Fitting a nanobody to a helical face of a DUF1311 domain-containing protein

The site on this DUF1311 domain-containing protein posed a problem of mixed chemistry. Its helices and an adjoining loop placed proline, valine, alanine and aromatic rings beside both acidic and basic side chains. A binder had to cover nonpolar surface without stripping water from charges that it could not pair.

The target sequence was: MRQLLIVGALALVPQPAAAQPARIQCPGATTPQMRYCAAKSWEQSDAQLRQKVGKRLMEQWHEATKALCSYAYAPYKDGTIYPQMVVGCDDRLNRALLKEFRRRASP

The starting binder was a nanobody of 115 residues: QVQLQESGGGLVQAGGSLRLSCAASGSPISDDDMTWYRQAPGKQREWVATMFRRGYLVYASSVEGRFTLSRDNAKNTVYLQMNSLKPEDTAVYYCNLDKAGLDYWGQGTQVTVSS

Computed backbone of the complex, before any changes:
């Protein structure tokens, strides 16, 4: 974006710094930020589960939780935030399952 | 400067197929989230599908089973394969790139499905 600058006798206006891609503090405040942050959190929980669960069970788990989360958030399918709602739901379910594995292993 | 260009739209009979492309320039897309939206005349813009950068795919119920997202990082391009097209799919299709929380938009490509 470029602002129109009106220069009278003098005024050099420094060009505002060219926008660098935002460095996001999660969970974010805007739709793109929330979408990015939800996906990042899911990537972490998905990777952790895959270390503990065999491929076949993990595929069944992911298919089921994605379907259930899509169902649970179906009233919001017209909205732009639906993708992050679904991936966020899947992430929270992953983390609930990870808690069960920690309970099993905790001294 | 990141720029997106959609292509592959056109006129097709109901039951037919089209493949939309969203080609990005100015930055690699391998770590970006890509979303397709569509807008029919007189209607609100509608979310169609999202591919998160690690391959988590979410589709609107109206297109699930018929539309498929894919990504070719070497060509810096995302595709929307649209099968079993219906007249209700008629719209301008827009691709959106979410680069670490910053949106970029293409200009759109027209898809028209005749009955």

All structures and binding effects here came from computation, and none was measured. Numbering runs sequentially along each chain, without an antibody scheme. Each step mutated the best design so far, which I call the incumbent.

In the starting model, binder F52 in CDR2 lay against target R35, A39, P83 and V87, and binder Y56 hydrogen-bonded to target D90. Binder R53 and R54 formed salt bridges with target E43, while D98 and D103 in CDR3 paired with target R35. Framework residue W47 covered target Y82 and P83.

Step 1 was D33I, in CDR1, and the predicted binding call was a large gain. The aspartate had only grazed target R35 and Y36, whereas isoleucine packed against R35. An arginine has a hydrocarbon stem as well as a charged tip, so a fitted nonpolar neighbor may have been worth more than an unpaired acid. Binder R54 also picked up target W42 and a salt bridge to target D46, while binder R53 shifted its packing from target Y36 to E43 and binder N96 lost its hydrogen bond to target R35. This design became the incumbent.

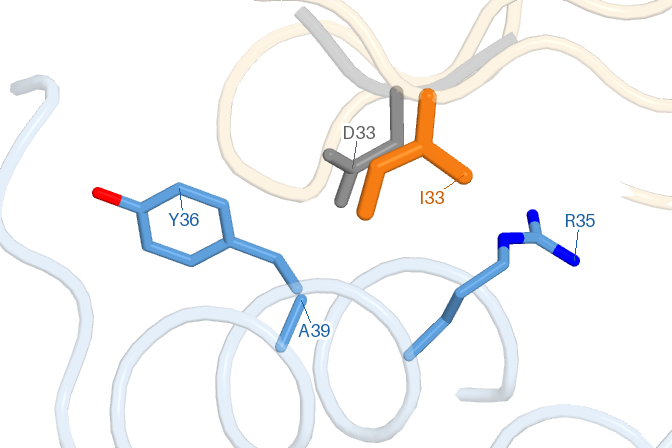
D33I is shown beside target R35, Y36 and A39, with the old side chain gray, the new one orange and target residues blue. These views use one predicted model apiece and draw its polar contacts as dashes; only those that persist from model to model count as bonds in the text.

In step 2, Y56F appeared to leave the modelled binder far worse at binding the target. The tyrosine had touched target W42, H62, K66, V86, V87 and D90, hydrogen-bonding to D90 and the V86 backbone. Without the hydroxyl, the binder adopted a different pose, with the ring against target R35, A39, P83 and V87. Those hydrogen bonds probably helped to position CDR2 in this design. Tyrosine stayed.

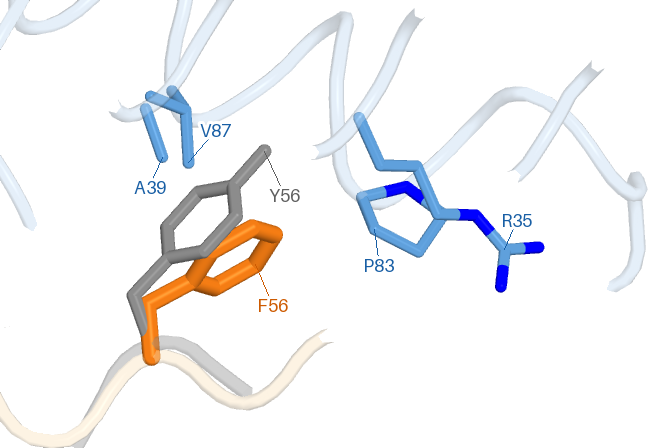
Y56F is shown with target R35, A39, P83 and V87, with the old binder laid onto the new pose.

Step 3, G101P, was expected to leave the complex about as strong as before. This CDR3 glycine had skimmed target I24, P32, Q33 and Y36, and proline made firmer contact with I24 and Q33. Binder T35 gained a hydrogen bond to target R35, but binder Y56 lost its contacts with target V86. The changes may have cancelled out, and the incumbent was retained.

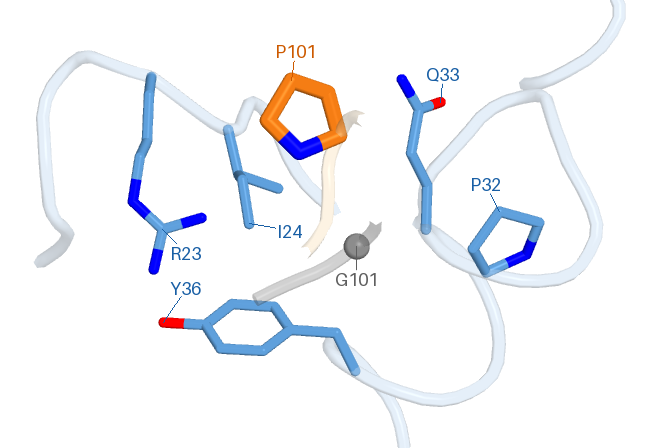
G101P is shown near target I24, P32, Q33 and Y36.

For step 4, I33A/L102V, the computed call was a loss. Alanine gave up the packing on target R35 and only brushed target E43 in an altered pose. In CDR3, valine lost the leucine's faint contact with target P32. A need for bulk at binder position 33 would fit, although the two mutations were not separated. Neither was kept.

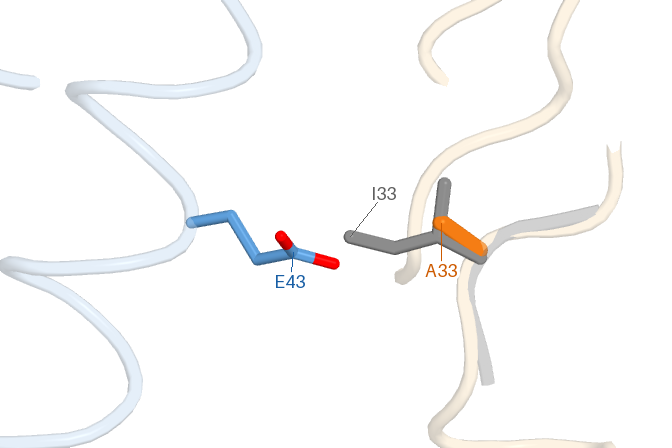
I33A is shown with target E43, with the old binder superimposed on the new pose.

In step 5, R54K seemed to make the binder no better or worse in the model. Both side chains rested on target W42 and E43. Lysine lacked the salt bridge to target D46, but also avoided the arginine's close approach to the positive target R50. Losing an attraction and a repulsion together plausibly made an even trade, and the incumbent stood.

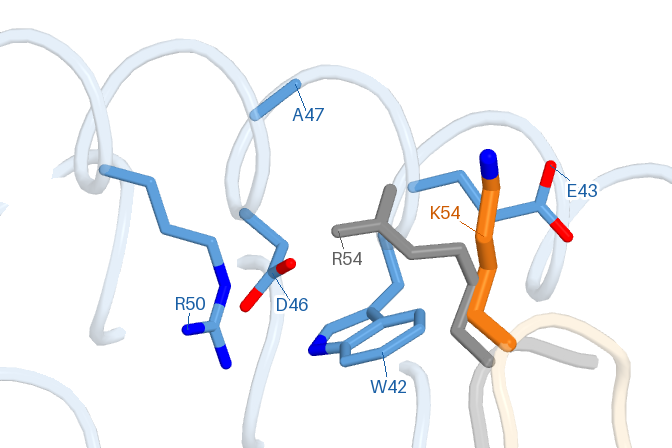
R54K is shown among target W42, E43, D46 and R50.

Step 6, N96Y/D98G, was expected to weaken the complex. In CDR3, tyrosine reached target P32, where asparagine had only a marginal contact with target R35. Glycine, however, removed the aspartate's packing on both residues and its salt bridge to R35. Binder A100 and D103 lost packing too. The new ring apparently did not make up for all this, though neither mutation could be blamed alone. The pair was dropped.

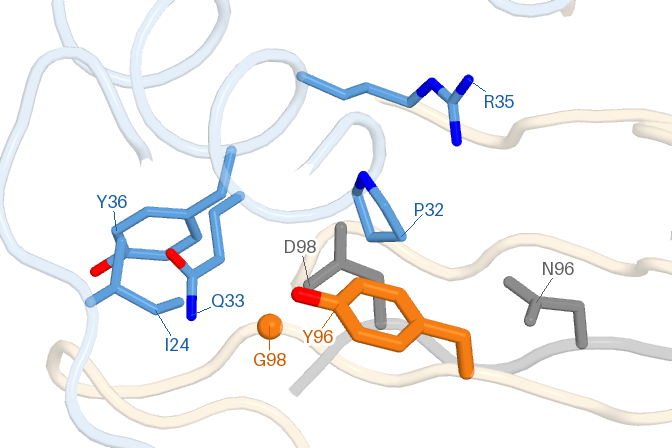
N96Y/D98G is shown with target P32, Q33, R35 and Y36.

The predicted call for step 7, R54W/L102V, was a gain. Tryptophan kept the arginine's contacts with target W42 and E43 and extended to target A39 and V87. It gave up the salt bridge to target D46, but removed the like charge beside target R50. Its broad ring probably suited this partly nonpolar patch, even though binder Y56 lost contact with target W42 and H62. Binder position 102 still hardly touched target P32. Both mutations entered the incumbent, with their shares of the gain unresolved.

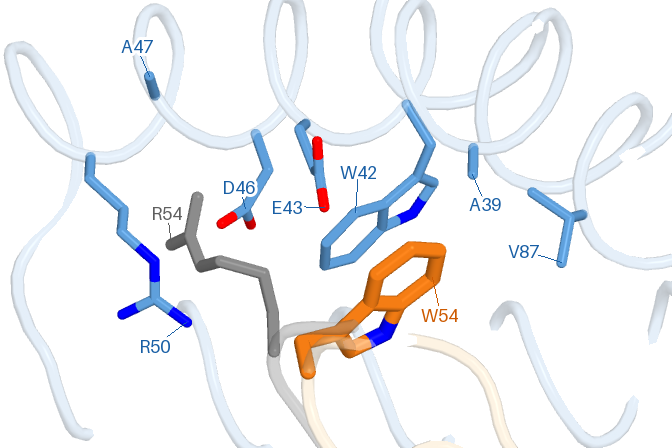
R54W is shown with target A39, W42, E43, D46, R50 and V87.

In step 8, F52I appeared to make the modelled binder much worse. Phenylalanine had spanned target R35, A39, P83 and V87, and with isoleucine no reliable pose emerged. A shorter, branched side chain presumably could not replace the flat ring, despite being hydrophobic. The mutation was rejected.

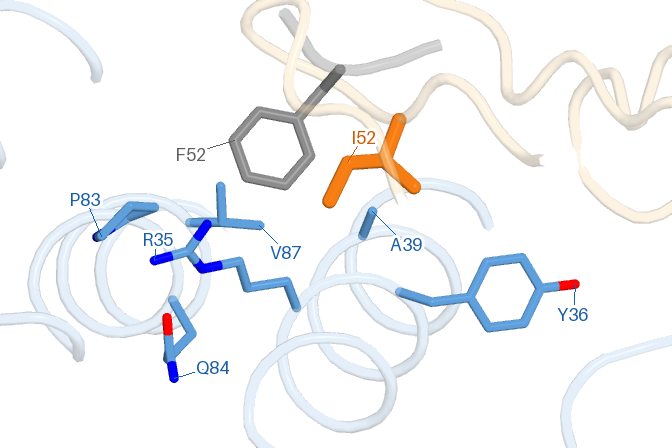
F52I is shown near target R35, A39, P83 and V87.

Step 9, F52Y/G101L, was expected to weaken the complex greatly. It added a hydroxyl to the ring facing target A39, P83 and V87, and put bulk on a CDR3 glycine near target P32 and Y36. Either a buried polar group or a strained loop could have been responsible, but the pose was too uncertain to tell. The incumbent stayed.

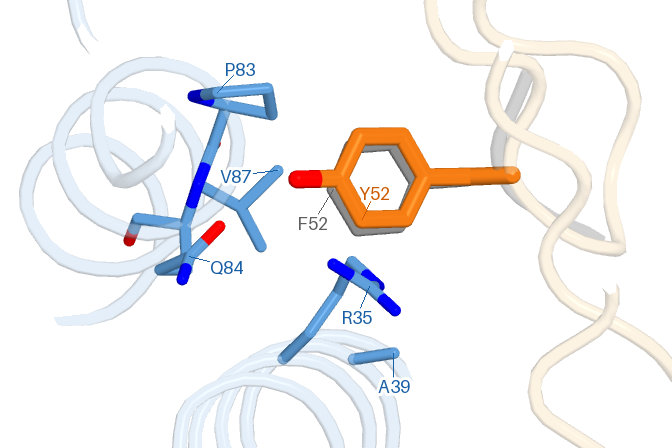
F52Y is shown with target R35, A39, P83 and V87, with the variant laid onto the earlier pose.

For step 10, L57V, the computed binding call was a gain. Leucine had made a backbone hydrogen bond to target K66, while valine had no consistent target contact. Next door, binder V58 gained packing on target P83, and elsewhere binder N96 lost a hydrogen bond to target R35 that it had regained in step 7. Valine favors extended strands and may have settled this end of CDR2, but the contacts offered no clear explanation. L57V was carried forward.

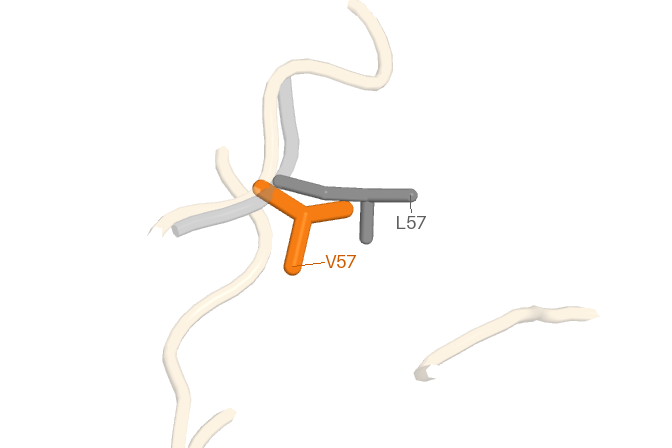
L57V is shown with no target residue close enough to draw.

In step 11, the reversion W54R appeared to leave the binder worse in the model. Arginine recovered the salt bridge to target D46, along with its proximity to target R50, and lost packing on target A39, E43 and V87. Binder Y56 regained target W42, H62 and the D90 hydrogen bond, which evidently was not enough. This step isolated position 54 and supported crediting the tryptophan in step 7. Binder W54 stayed.

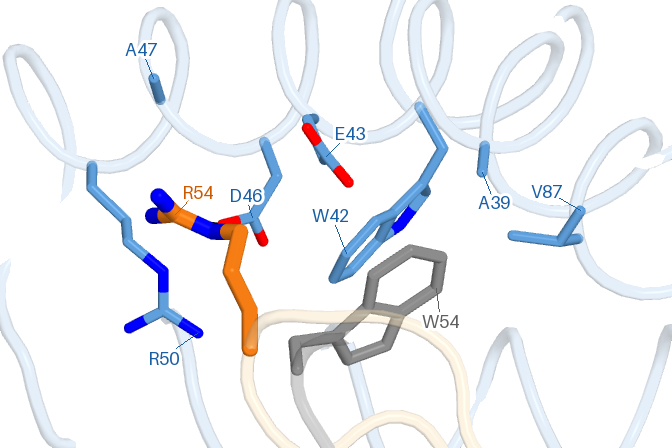
W54R is shown with target A39, W42, E43, D46, R50 and V87.

Step 12, W54R/Y56N, was expected to weaken the complex severely. Arginine touched only target W42 and E43, and asparagine scarcely reached target V87, where tyrosine had covered K66, V86 and V87. Since the loss exceeded that of W54R alone, removing the second ring probably carried its own cost. Both mutations were discarded.

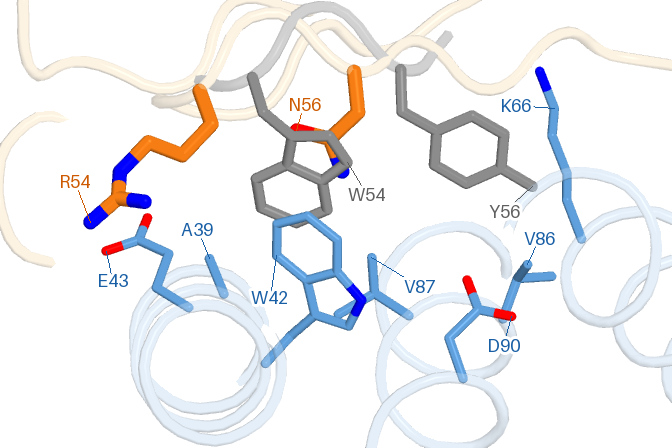
W54R/Y56N is shown with target W42, E43, K66, V86 and V87.

The predicted call for step 13, D103I, was a large loss. Both residues lay against target P32, so the contacts did not explain it. This CDR3 aspartate had paired with target R35 in the starting design, and although the incumbent lacked that bridge, a longer-range attraction or a role in loop shape was possible. Aspartate was retained.

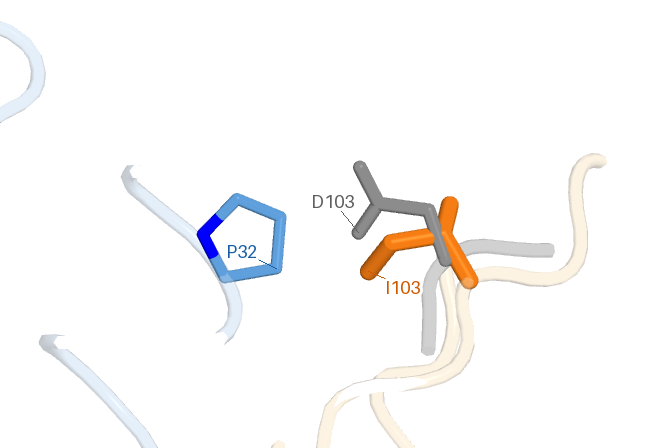
D103I is shown beside target P32.

In step 14, D103T appeared to make the modelled binder worse at binding. Contact with target P32 again persisted. Threonine cost less than isoleucine, which suggested a preference for a small polar residue here, with the acid best of the three. The incumbent was unchanged.

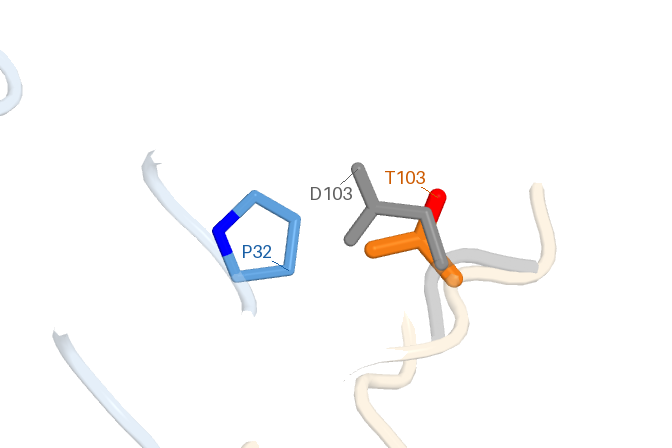
D103T is shown beside target P32.

Step 15, T50H/F52P, was expected to weaken the complex greatly. Both original CDR2 residues had rested on target P83, with the phenylalanine also covering target A39 and V87, and the variant could not be placed with confidence. Proline removed the aromatic ring and restricted the backbone, while histidine may have crowded target P83. Their effects were not separable, and neither was kept.

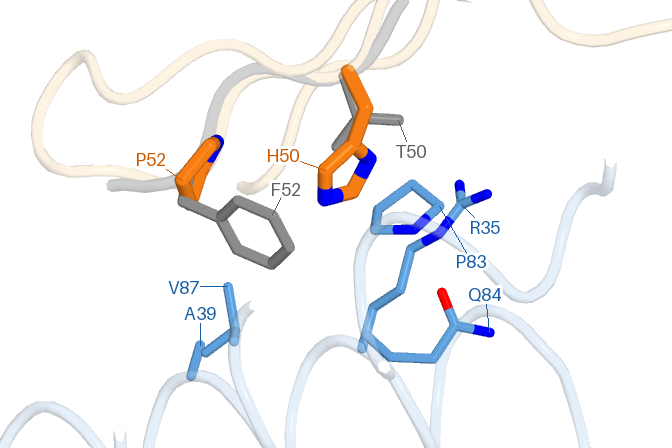
T50H/F52P is shown with target A39, P83 and V87, with the variant superimposed on the earlier pose.

For step 16, Y59W, the computed call was essentially no change. Tyrosine had engaged target K77 through a backbone hydrogen bond, and tryptophan only brushed target K77 and Y82. The larger ring seemed to find little to cover at this edge of CDR2, so it was not adopted.

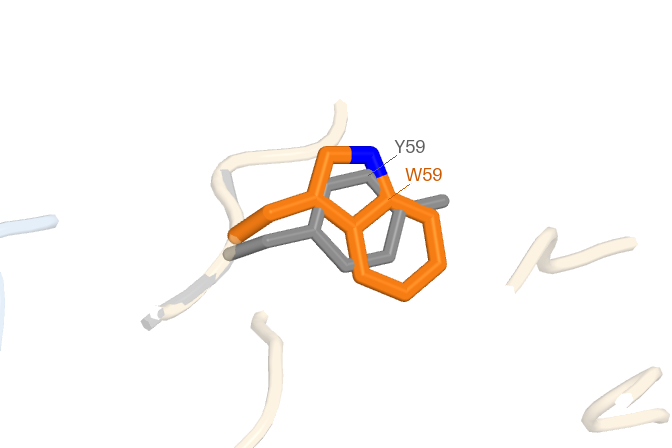
Y59W is shown with no target residue near enough to draw.

In step 17, R53S appeared to leave predicted binding no better or worse. A hydrogen bond replaced the salt bridge to target E43, while binder Y56 gained a hydrogen bond to target D90 and binder V57 a backbone one to target K66. Salt bridges must repay the cost of shedding water, so these neutral bonds may have been a fair exchange. The incumbent kept its arginine.

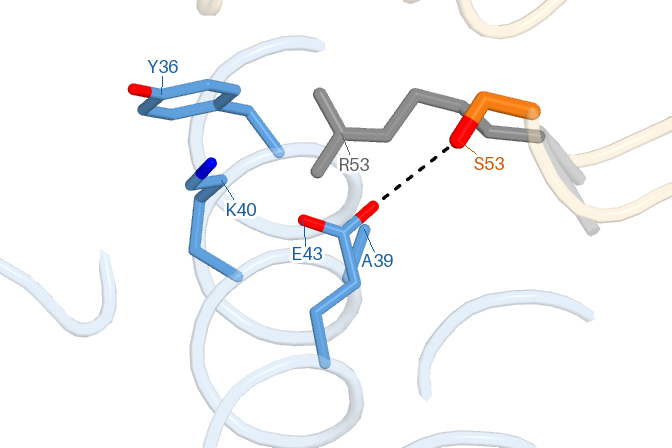
R53S is shown with target Y36, A39, K40 and E43.

Step 18, Y56G, was expected to weaken the complex. Glycine lost the packing on target K66, V86 and V87, though binder V57 gained a backbone hydrogen bond to K66. The loss was milder than for Y56F in an earlier incumbent, so side-chain size alone did not account for this position. Tyrosine stayed.

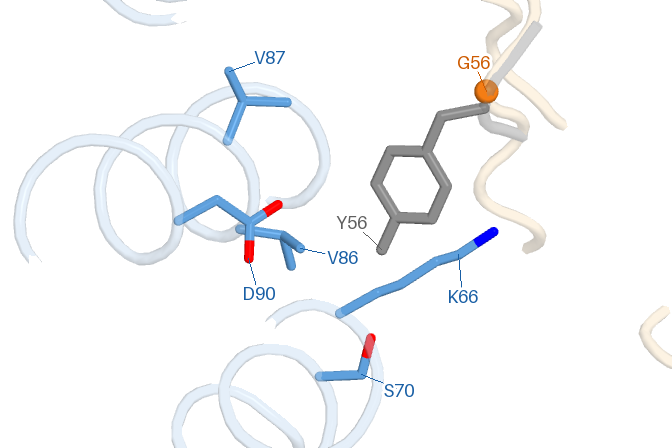
Y56G is shown with target K66, V86, V87 and D90.

The predicted call for step 19, Y56E, was a large loss, and no dependable pose was found. Glutamate might in principle have paired with target K66, but it replaced a ring that covered target V86 and V87, close to the acidic D90. Charge burial and repulsion were both plausible causes. The mutation was dropped.

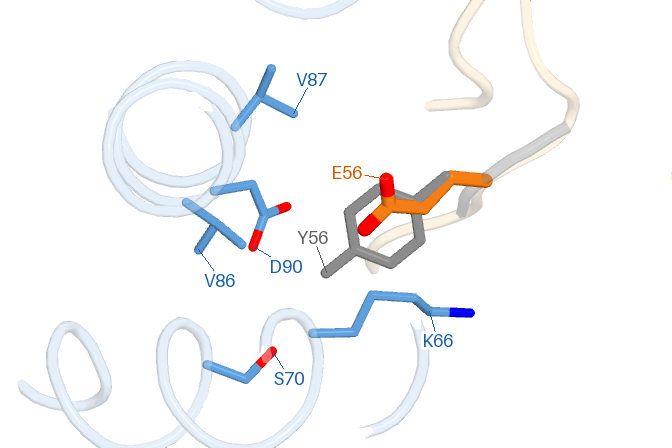
Y56E is shown with target K66, V86, V87 and D90, with the variant laid onto the earlier pose.

The best design overall was the incumbent from step 10, carrying D33I/R54W/L57V/L102V. It was predicted to bind far better than the start, with a confidently modelled interface.

Its sequence was: QVQLQESGGGLVQAGGSLRLSCAASGSPISDDIMTWYRQAPGKQREWVATMFRWGYVVYASSVEGRFTLSRDNAKNTVYLQMNSLKPEDTAVYYCNLDKAGVDYWGQGTQVTVSS

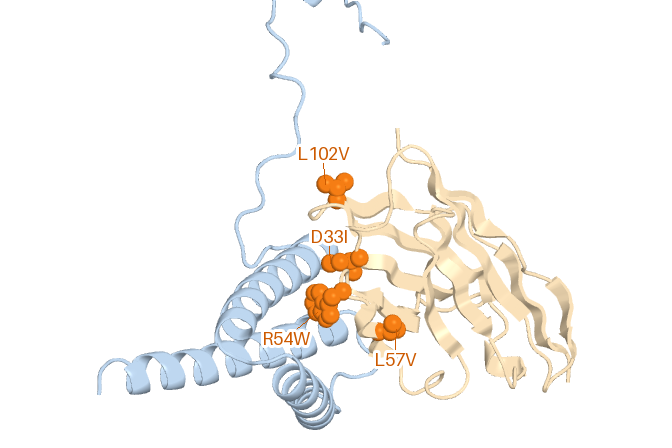
The whole final complex is shown with the target pale blue, the binder pale orange and the side chains that differ from the start as orange spheres.

For this target, the predictions favored three aromatic CDR2 residues gathered around target V87: phenylalanine at binder position 52 over target A39 and P83, tryptophan at 54 against target A39, W42 and E43, and tyrosine at 56 along target K66 and V86. They also favored a nonpolar isoleucine at binder position 33 against target R35 and, for less clear reasons, valine at 57 and aspartate at 103. Around that core, binder W47, T50 and V58 covered the target's Y82 and P83 patch, binder T35 and Y37 hydrogen-bonded to target R35, and binder Y59, S61 and E64 held the target loop at K77 and D78.

Binder positions 53, 59 and 101 each tolerated a single mutation without predicted benefit. The models argued against replacing any of the three rings, even with a close relative, against removing the acid at 103, and against the N96Y/D98G pair. At binder positions 33 and 54, they preferred a side chain that packed well to one that carried a charge opposite to a nearby target residue.